# Interface mutations in a minibinder against a Pontibacter DUF5329 family protein

Target, a DUF5329 family protein from Pontibacter: MLRYVMLGFILLLSSGSLLAGNTLLPAGSVKEHTKVELTEVQKVHRLIQFVRGMKDATFVRNGSEHTCKEAADHLQSKWEKHKNSIGSARDFIEKLASKSGFSGEPYKIRFKDGTEHTTNAILTKELERLESL

Starting minibinder, 88 residues: MKVVSKEQLKKDFKKEGLDISKEKIDKLFNFLSELAEKLIKNEITEMEAYLYALDFAFENNISGLKANKVVDKHMELVIKEVRKRKGQ

Co-folded model of the target and the binder:
């Protein structure tokens, strides 16, 4: 199981934080002032690293197999070339990470237990997780 | 249309430390030449050509960041030559 927890903290404030006299936040607590919102570029990098970290999975397309490191390098290269025409991380998934532009075949990931899922589905789920942090 | 040199392609892969077989160099060269013809005929866009070149290389096990830089470089050379011939 490959899980990278990107640290985005939702700070819990006491009800006292709503009162002017008691709304002082602890000094030096960046977490209480910080709502970490990833930029679209940061989300794309997280998605590529998510694929790169899949050590026990195989990137599969049209019968061809690649390591997920090779697949991540491929996605990185497509991203670097096309990032000025990609407006969001979802756009990255749809246009660059879901299928071969050459053959039209969907990208898939096969896990150690033999199950396969499309890269679109996998990355969409991870993007939803990143956006809920 | 001769817009890519096999010799330069092989040299550029070697410069990146990659020993790409003659068979793979030949396949890549032929495919980049096919993309050049499609660009001349307006059958694909420049963006599609870059995508197709990287996807073709990947499918033929020409992969990795260094290999991809070489593929992109040579696709850019193709596009520049196509633009010149089309007066763009």
């Amino acid at each position: 199981m490959l899980r990278y927890v990107m640290l985005g903290f939702i700070l819990l404030l006491s009800s006292g934080s709503l009162l002017a006299g008691n709304t002082l936040l602890p000094a030096g607590s960046v977490k209480e002032h910080t709502k970490v919102e990833l930029t679209e570029v940061q989300k794309v990098h997280r998605l590529i690293q998510f694929v790169r970290g899949m050590k026990d999975a195989t990137f599969v397309r049209n019968g061809s197999e690649h390591t997920c490191k090779e697949a991540a390098d491929h996605l990185q290269s497509k991203w670097e070339k096309h990032k000025n025409s990609i407006g969001s991380a979802r756009d990255f998934i749809e246009k660059l990470a879901s299928k071969s532009g050459f053959s039209g075949e969907p990208y898939k990931i096969r896990f150690k237990d033999g199950t396969e899922h499309t890269t679109n589905a996998i990355l969409t789920k991870e993007l939803e997780r990143l956006e809920s942090l | 249309m001769k817009v890519v040199s096999k010799e330069q392609l092989k040299k550029d892969f070697k410069k990146e430390g990659l020993d790409i077989s003659k068979e793979k160099i030949d396949k890549l060269f032929n495919f980049l030449s096919e993309l050049a013809e499609k660009l001349i005929k307006n059958e694909i866009t420049e963006m599609e050509a870059y995508l197709y070149a990287l996807d073709f290389a990947f499918e033929n096990n020409i992969s990795g960041l260094k290999a991809n830089k070489v593929v992109d470089k040579h696709m850019e050379l193709v596009i520049k030559e196509v633009r010149k011939r089309k007066g763009q």

The site on the target includes a helical stretch from E70 to H82, strand residues F59, R61 and H66, and a loop carrying S100 to S103 and Y107. The binder meets it mainly through helix 3, with helix 4 lying against the target's helical stretch and helix 2 reaching the loop.

All structures are models, and each mutation's effect on binding is assessed by computation rather than measurement. Each candidate carries one binder mutation and is ranked against the template, the best design up to that point.

## L65M

L65M is predicted to be neutral, so the starting design remains the template. On helix 4, leucine and methionine both rest against target D73 and Q76, which suggests that either aliphatic chain suits this surface. Binder F58 gains packing and a backbone hydrogen bond with target R61, without net benefit.

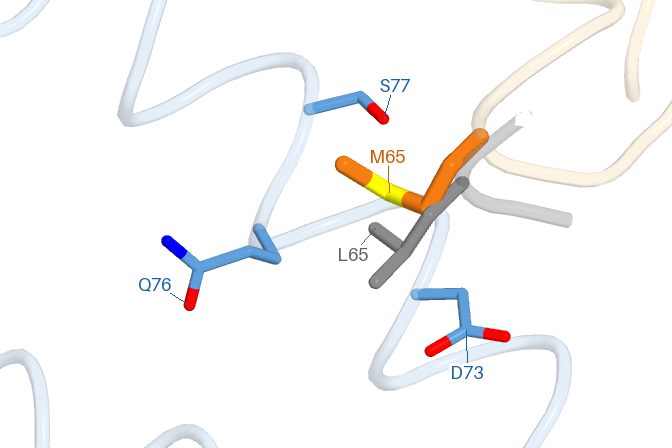
L65M beside target D73, Q76 and S77, with the old side chain in gray, the new one in orange and target residues in blue. Here and below, any dashes link polar atoms that lie close in one sampled model; a bond that most other predictions lack is treated as absent in the text.

## Y50H

With Y50H the modelled interface is about as good as before, and the template stands. The helix 3 tyrosine contacts target K81 and H82, whereas the smaller histidine reaches only K81. That lysine also loses its contact with binder D72 and gains a salt bridge to binder E76, changes that may offset one another.

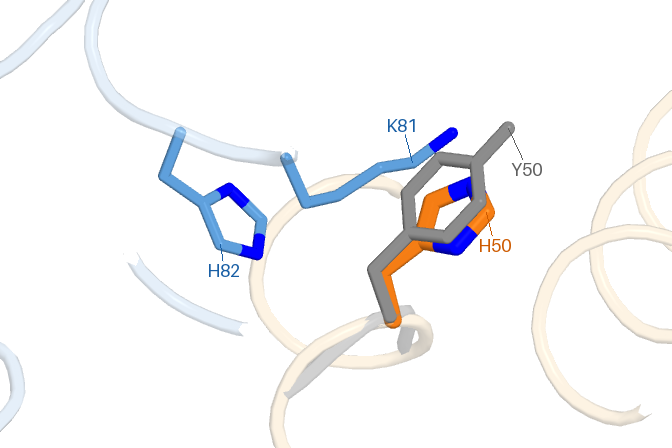
Y50H with target K81 and H82.

## M47D

M47D is predicted to be beneficial, and this candidate becomes the template. The helix 3 methionine lies against target H82 and S85, while aspartate only grazes H82. Elsewhere, binder F58 gains a backbone hydrogen bond to target H66. Reduced local contact does not readily explain the gain, although a negative charge may suit the neighbourhood of target K78, K81 and H82.

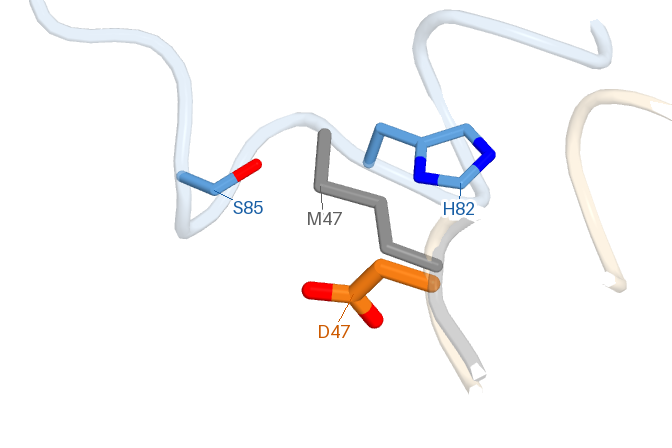
M47D with target H82 and S85.

## Y50F

Y50F is expected to preserve affinity and is not carried forward. Both rings lean on target K81, and a salt bridge again forms between that lysine and binder E76. Together with Y50H, this suggests that the tyrosine hydroxyl contributes little and that several kinds of ring can serve here.

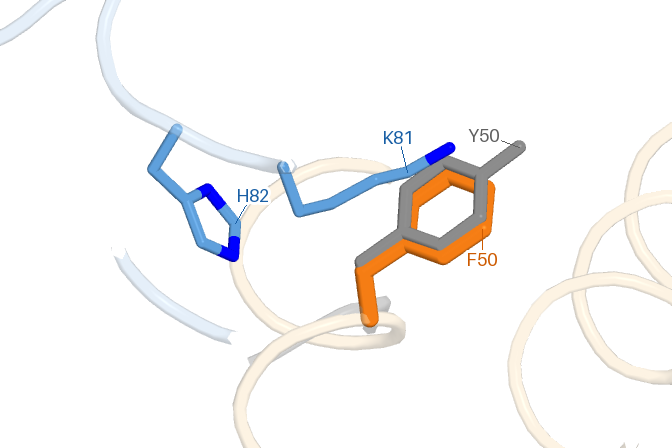
Y50F near target K81 and H82.

## F31I

The modelled interface neither improves nor deteriorates with F31I, so the template keeps phenylalanine. Its ring, on helix 2, sits against target F102, which isoleucine only brushes. The aromatic pairing therefore appears to be a minor part of the interface.

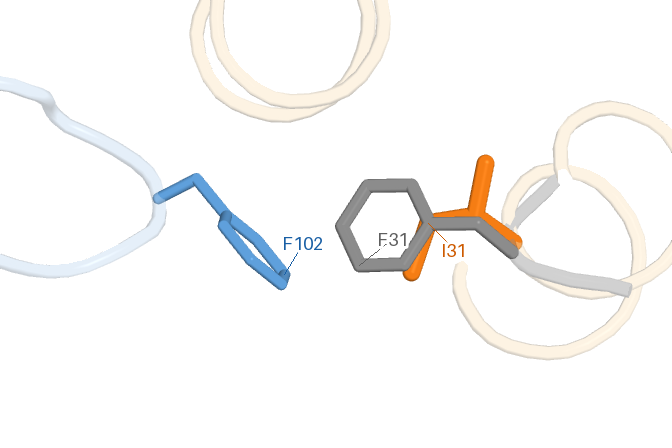
F31I with target F102.

## F31L

A second mutation at this position, F31L, is also predicted to be neutral and is not retained. Leucine maintains the contact with target F102, and binder E59 gains a hydrogen bond to target S103. Since leucine and isoleucine fare alike, closer contact with F102 from this position seems to bring little reward.

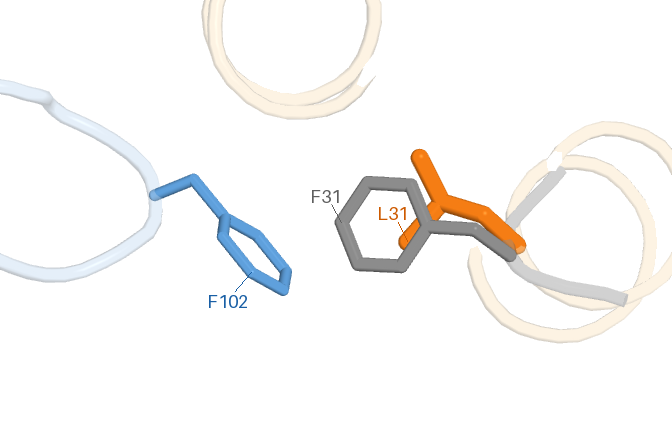
F31L with target F102.

## E59D

E59D leaves predicted affinity about the same, and glutamate stays. From helix 3, either acid lies against target R61, forms a salt bridge with it and hydrogen bonds to target S100. Aspartate is one methylene shorter, but its carboxylate still reaches these partners, which probably accounts for the tolerance.

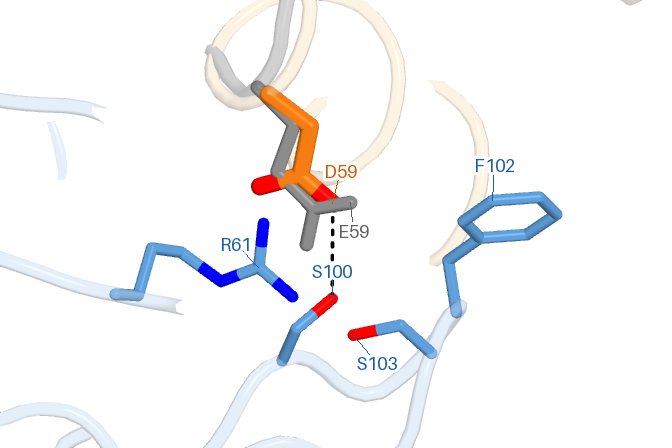
E59D among target R61, S100, F102 and S103.

## D72L

The modelled interface improves with D72L, which joins M47D in the template. The helix 4 aspartate makes only marginal contact with target K81, whereas leucine settles against it. Binder D47 also gains packing and a backbone hydrogen bond with target H82.

An acid might seem the natural partner for lysine, but lysine has a long hydrocarbon stem below its charged tip. Leucine plausibly covers that nonpolar surface better than a short carboxylate can.

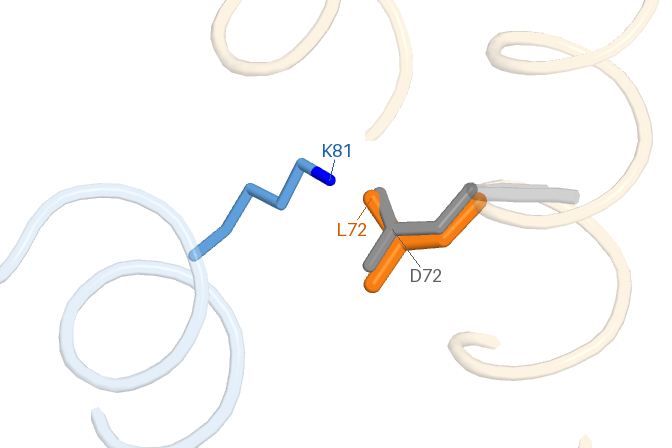
D72L with target K81.

## D55H

D55H is predicted to be strongly deleterious and is rejected. From helix 3, aspartate forms a salt bridge with target K78, hydrogen bonds to target H74, Y107 and the G101 backbone, and rests against S100. Histidine contacts target R61 and S100 and hydrogen bonds to the latter, but the original polar network is gone. Target F102 also exchanges its contact with binder F56 for one with Y52.

The likely cause of the loss is that a compact carboxylate can engage the target's helix and loop together, which a larger, mostly neutral ring fails to do.

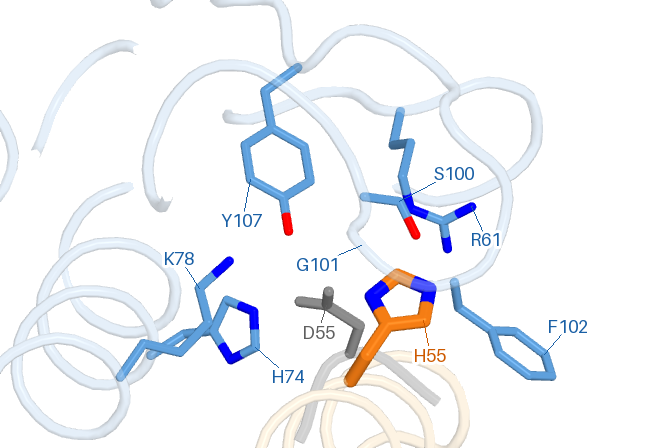
D55H among target R61, H74, K78, S100, G101 and Y107.

## L54H

L54H is expected to reduce affinity, so leucine is kept. This helix 3 residue lies against target S77 and K78. Histidine retains both contacts, adds target H74 and hydrogen bonds to S77. Its neighbours shift as well: binder L51 gains contact with target G101, and binder Y52 and D55 with target F102, while D55 loses its packing against target S100 and binder D47 disengages from target H82.

Added contacts thus need not help. The cost may come from enclosing a polar ring where leucine fits, or from the surrounding rearrangement.

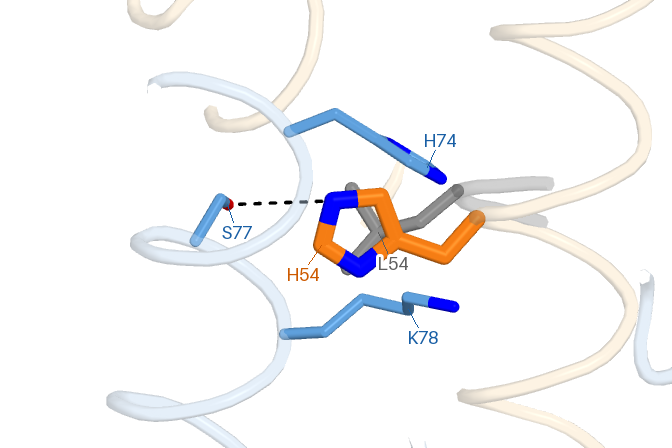
L54H with target H74, S77 and K78.

## L65F

With L65F the modelled interface deteriorates, and the candidate is set aside. Leucine fits against target D73 and Q76, but phenylalanine only skims D73 and S77. Because methionine is tolerated, the difficulty is probably the shape of the rigid, flat ring.

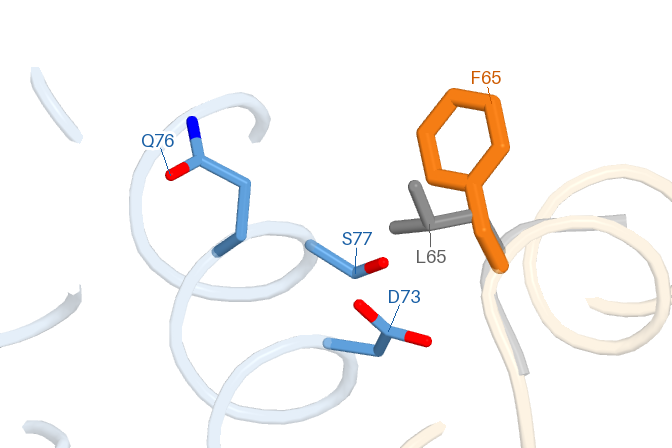
L65F with target D73, Q76 and S77.

## Y52F

The predicted effect of Y52F is neutral, leaving the template as it is. The helix 3 tyrosine covers target G101, and phenylalanine does the same while also meeting F102. Glycine leaves the loop backbone open to a flat ring, and the hydroxyl appears dispensable for that contact.

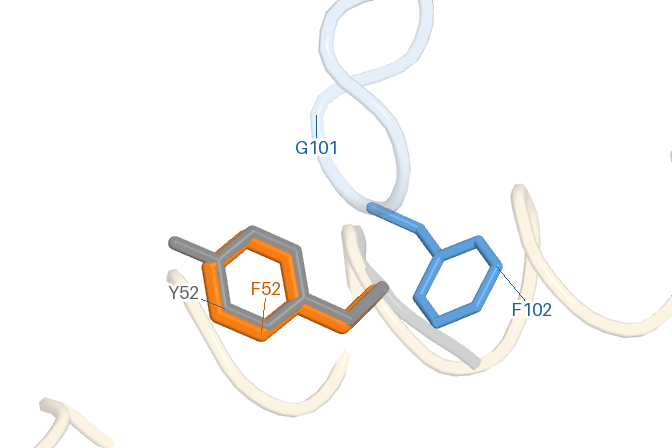
Y52F with target G101 and F102.

## L72R

A large reduction in affinity is expected from L72R, and leucine remains. Arginine gives up the contact with target K81 and makes only a glancing one with S77. It likely both removes nonpolar cover from the lysine and brings a repelling positive charge close to it. Of the residues tried here, leucine ranks highest.

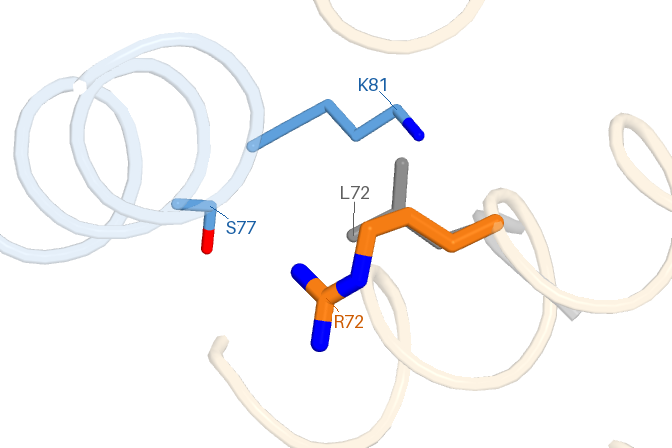
L72R with target S77 and K81.

## L65I

The modelled interface holds steady with L65I, which is not adopted. Isoleucine keeps leucine's contacts with target D73 and Q76. All the aliphatic residues tried here maintain them and rank alike, supporting the inference that phenylalanine has an unsuitable shape.

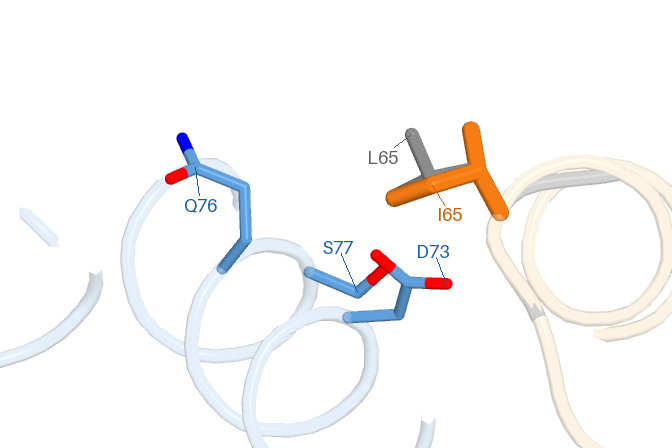
L65I with target D73, Q76 and S77, the old binder superimposed on the new pose.

## S63V

S63V is expected to enhance affinity and enters the template alongside M47D and D72L. In the binder loop between helices 3 and 4, serine scarcely reaches target E70, while valine sits against it. No other contact change accompanies the mutation, so the gain plausibly comes from valine's methyl groups meeting the hydrocarbon part of the glutamate.

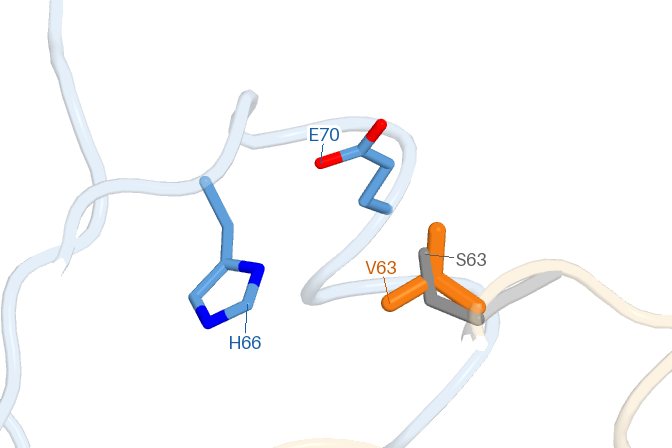
S63V with target H66 and E70.

## L51Y

L51Y is predicted to be deleterious and is dropped. On helix 3, leucine contacts target K78 and H82. Tyrosine keeps K78 but leaves H82, reaching target L96 and G101 and hydrogen bonding to the backbone of K95. Binder D47 also loses its backbone hydrogen bond to target H82. The new interactions apparently do not repay the cost of accommodating the ring and loosening contact with H82.

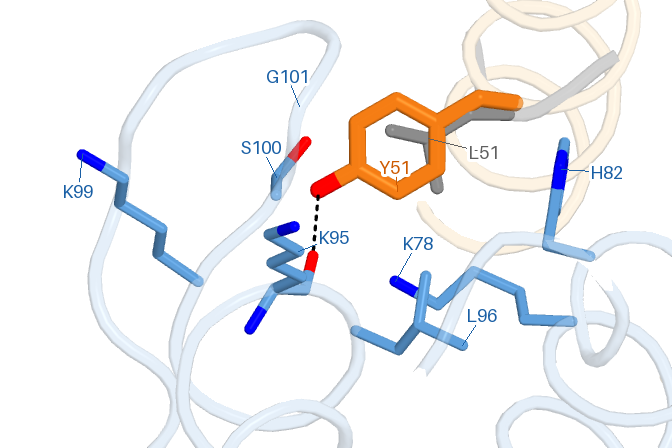
L51Y among target K78, H82, K95, L96 and G101.

## L51M

Predicted affinity is essentially unchanged by L51M, so the template retains leucine. Firm contact with target K78 and H82 gives way to light contact spread over K78, H82, K95, L96 and G101. Unlike tyrosine, methionine leaves the hydrogen bond of binder D47 intact, perhaps because its flexible chain adapts to the available space.

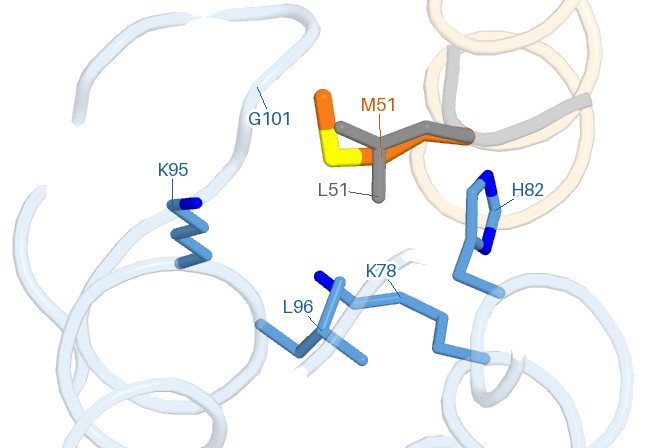
L51M among target K78, H82, K95, L96 and G101.

## F31N

F31N is predicted to be neutral and is not taken up. Phenylalanine rests on target F102, whereas the small, polar asparagine makes only faint contact. Aromatic, aliphatic and polar residues all fare similarly here, which suggests that position 31 is peripheral.

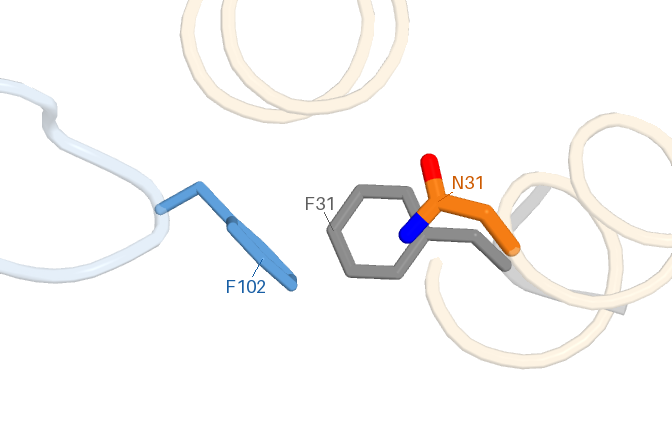
F31N with target F102.

## The design with M47D, S63V and D72L

The highest-ranked design carries M47D, S63V and D72L. It ranks far above the starting design, and its interface is predicted with confidence.

Final sequence: MKVVSKEQLKKDFKKEGLDISKEKIDKLFNFLSELAEKLIKNEITEDEAYLYALDFAFENNIVGLKANKVVLKHMELVIKEVRKRKGQ

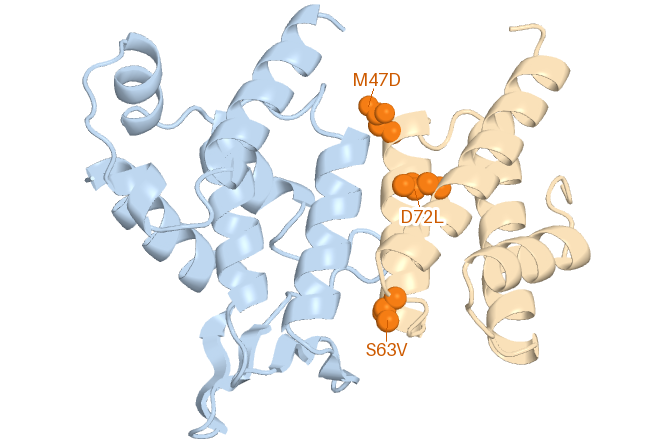
The whole final complex, with the target in pale blue, the binder in pale orange and the side chains of M47D, S63V and D72L as orange spheres.

## What the predictions favor against this target

The predictions favor an acidic anchor on binder helix 3 with nonpolar packing around it. Binder D55 supplies the anchor by engaging target H74, K78, G101 and Y107. Beside it, leucine is preferred to histidine at binder position 54, and leucine or methionine suits 51. Either acid serves at 59, and aspartate outranks methionine at 47 for reasons the contacts leave unclear. Binder F56, F58 and N68 also contact the target in both the starting and final models, but their preferences are untested.

Charged target residues can also offer surfaces for nonpolar packing. Leucine is favored at binder position 72, against target K81, and valine at 63, against target E70. Binder position 65 accepts leucine, isoleucine or methionine over target D73 and Q76. There is more latitude at binder positions 50 and 52, which accept the alternative rings tried, and at 31, which tolerates even asparagine.

The predictions most strongly disfavor exchanging the carboxylate at binder position 55 for histidine and placing arginine at 72, near target K81. They also argue against rings at binder positions 51, 54 and 65, even where a ring brings a new hydrogen bond.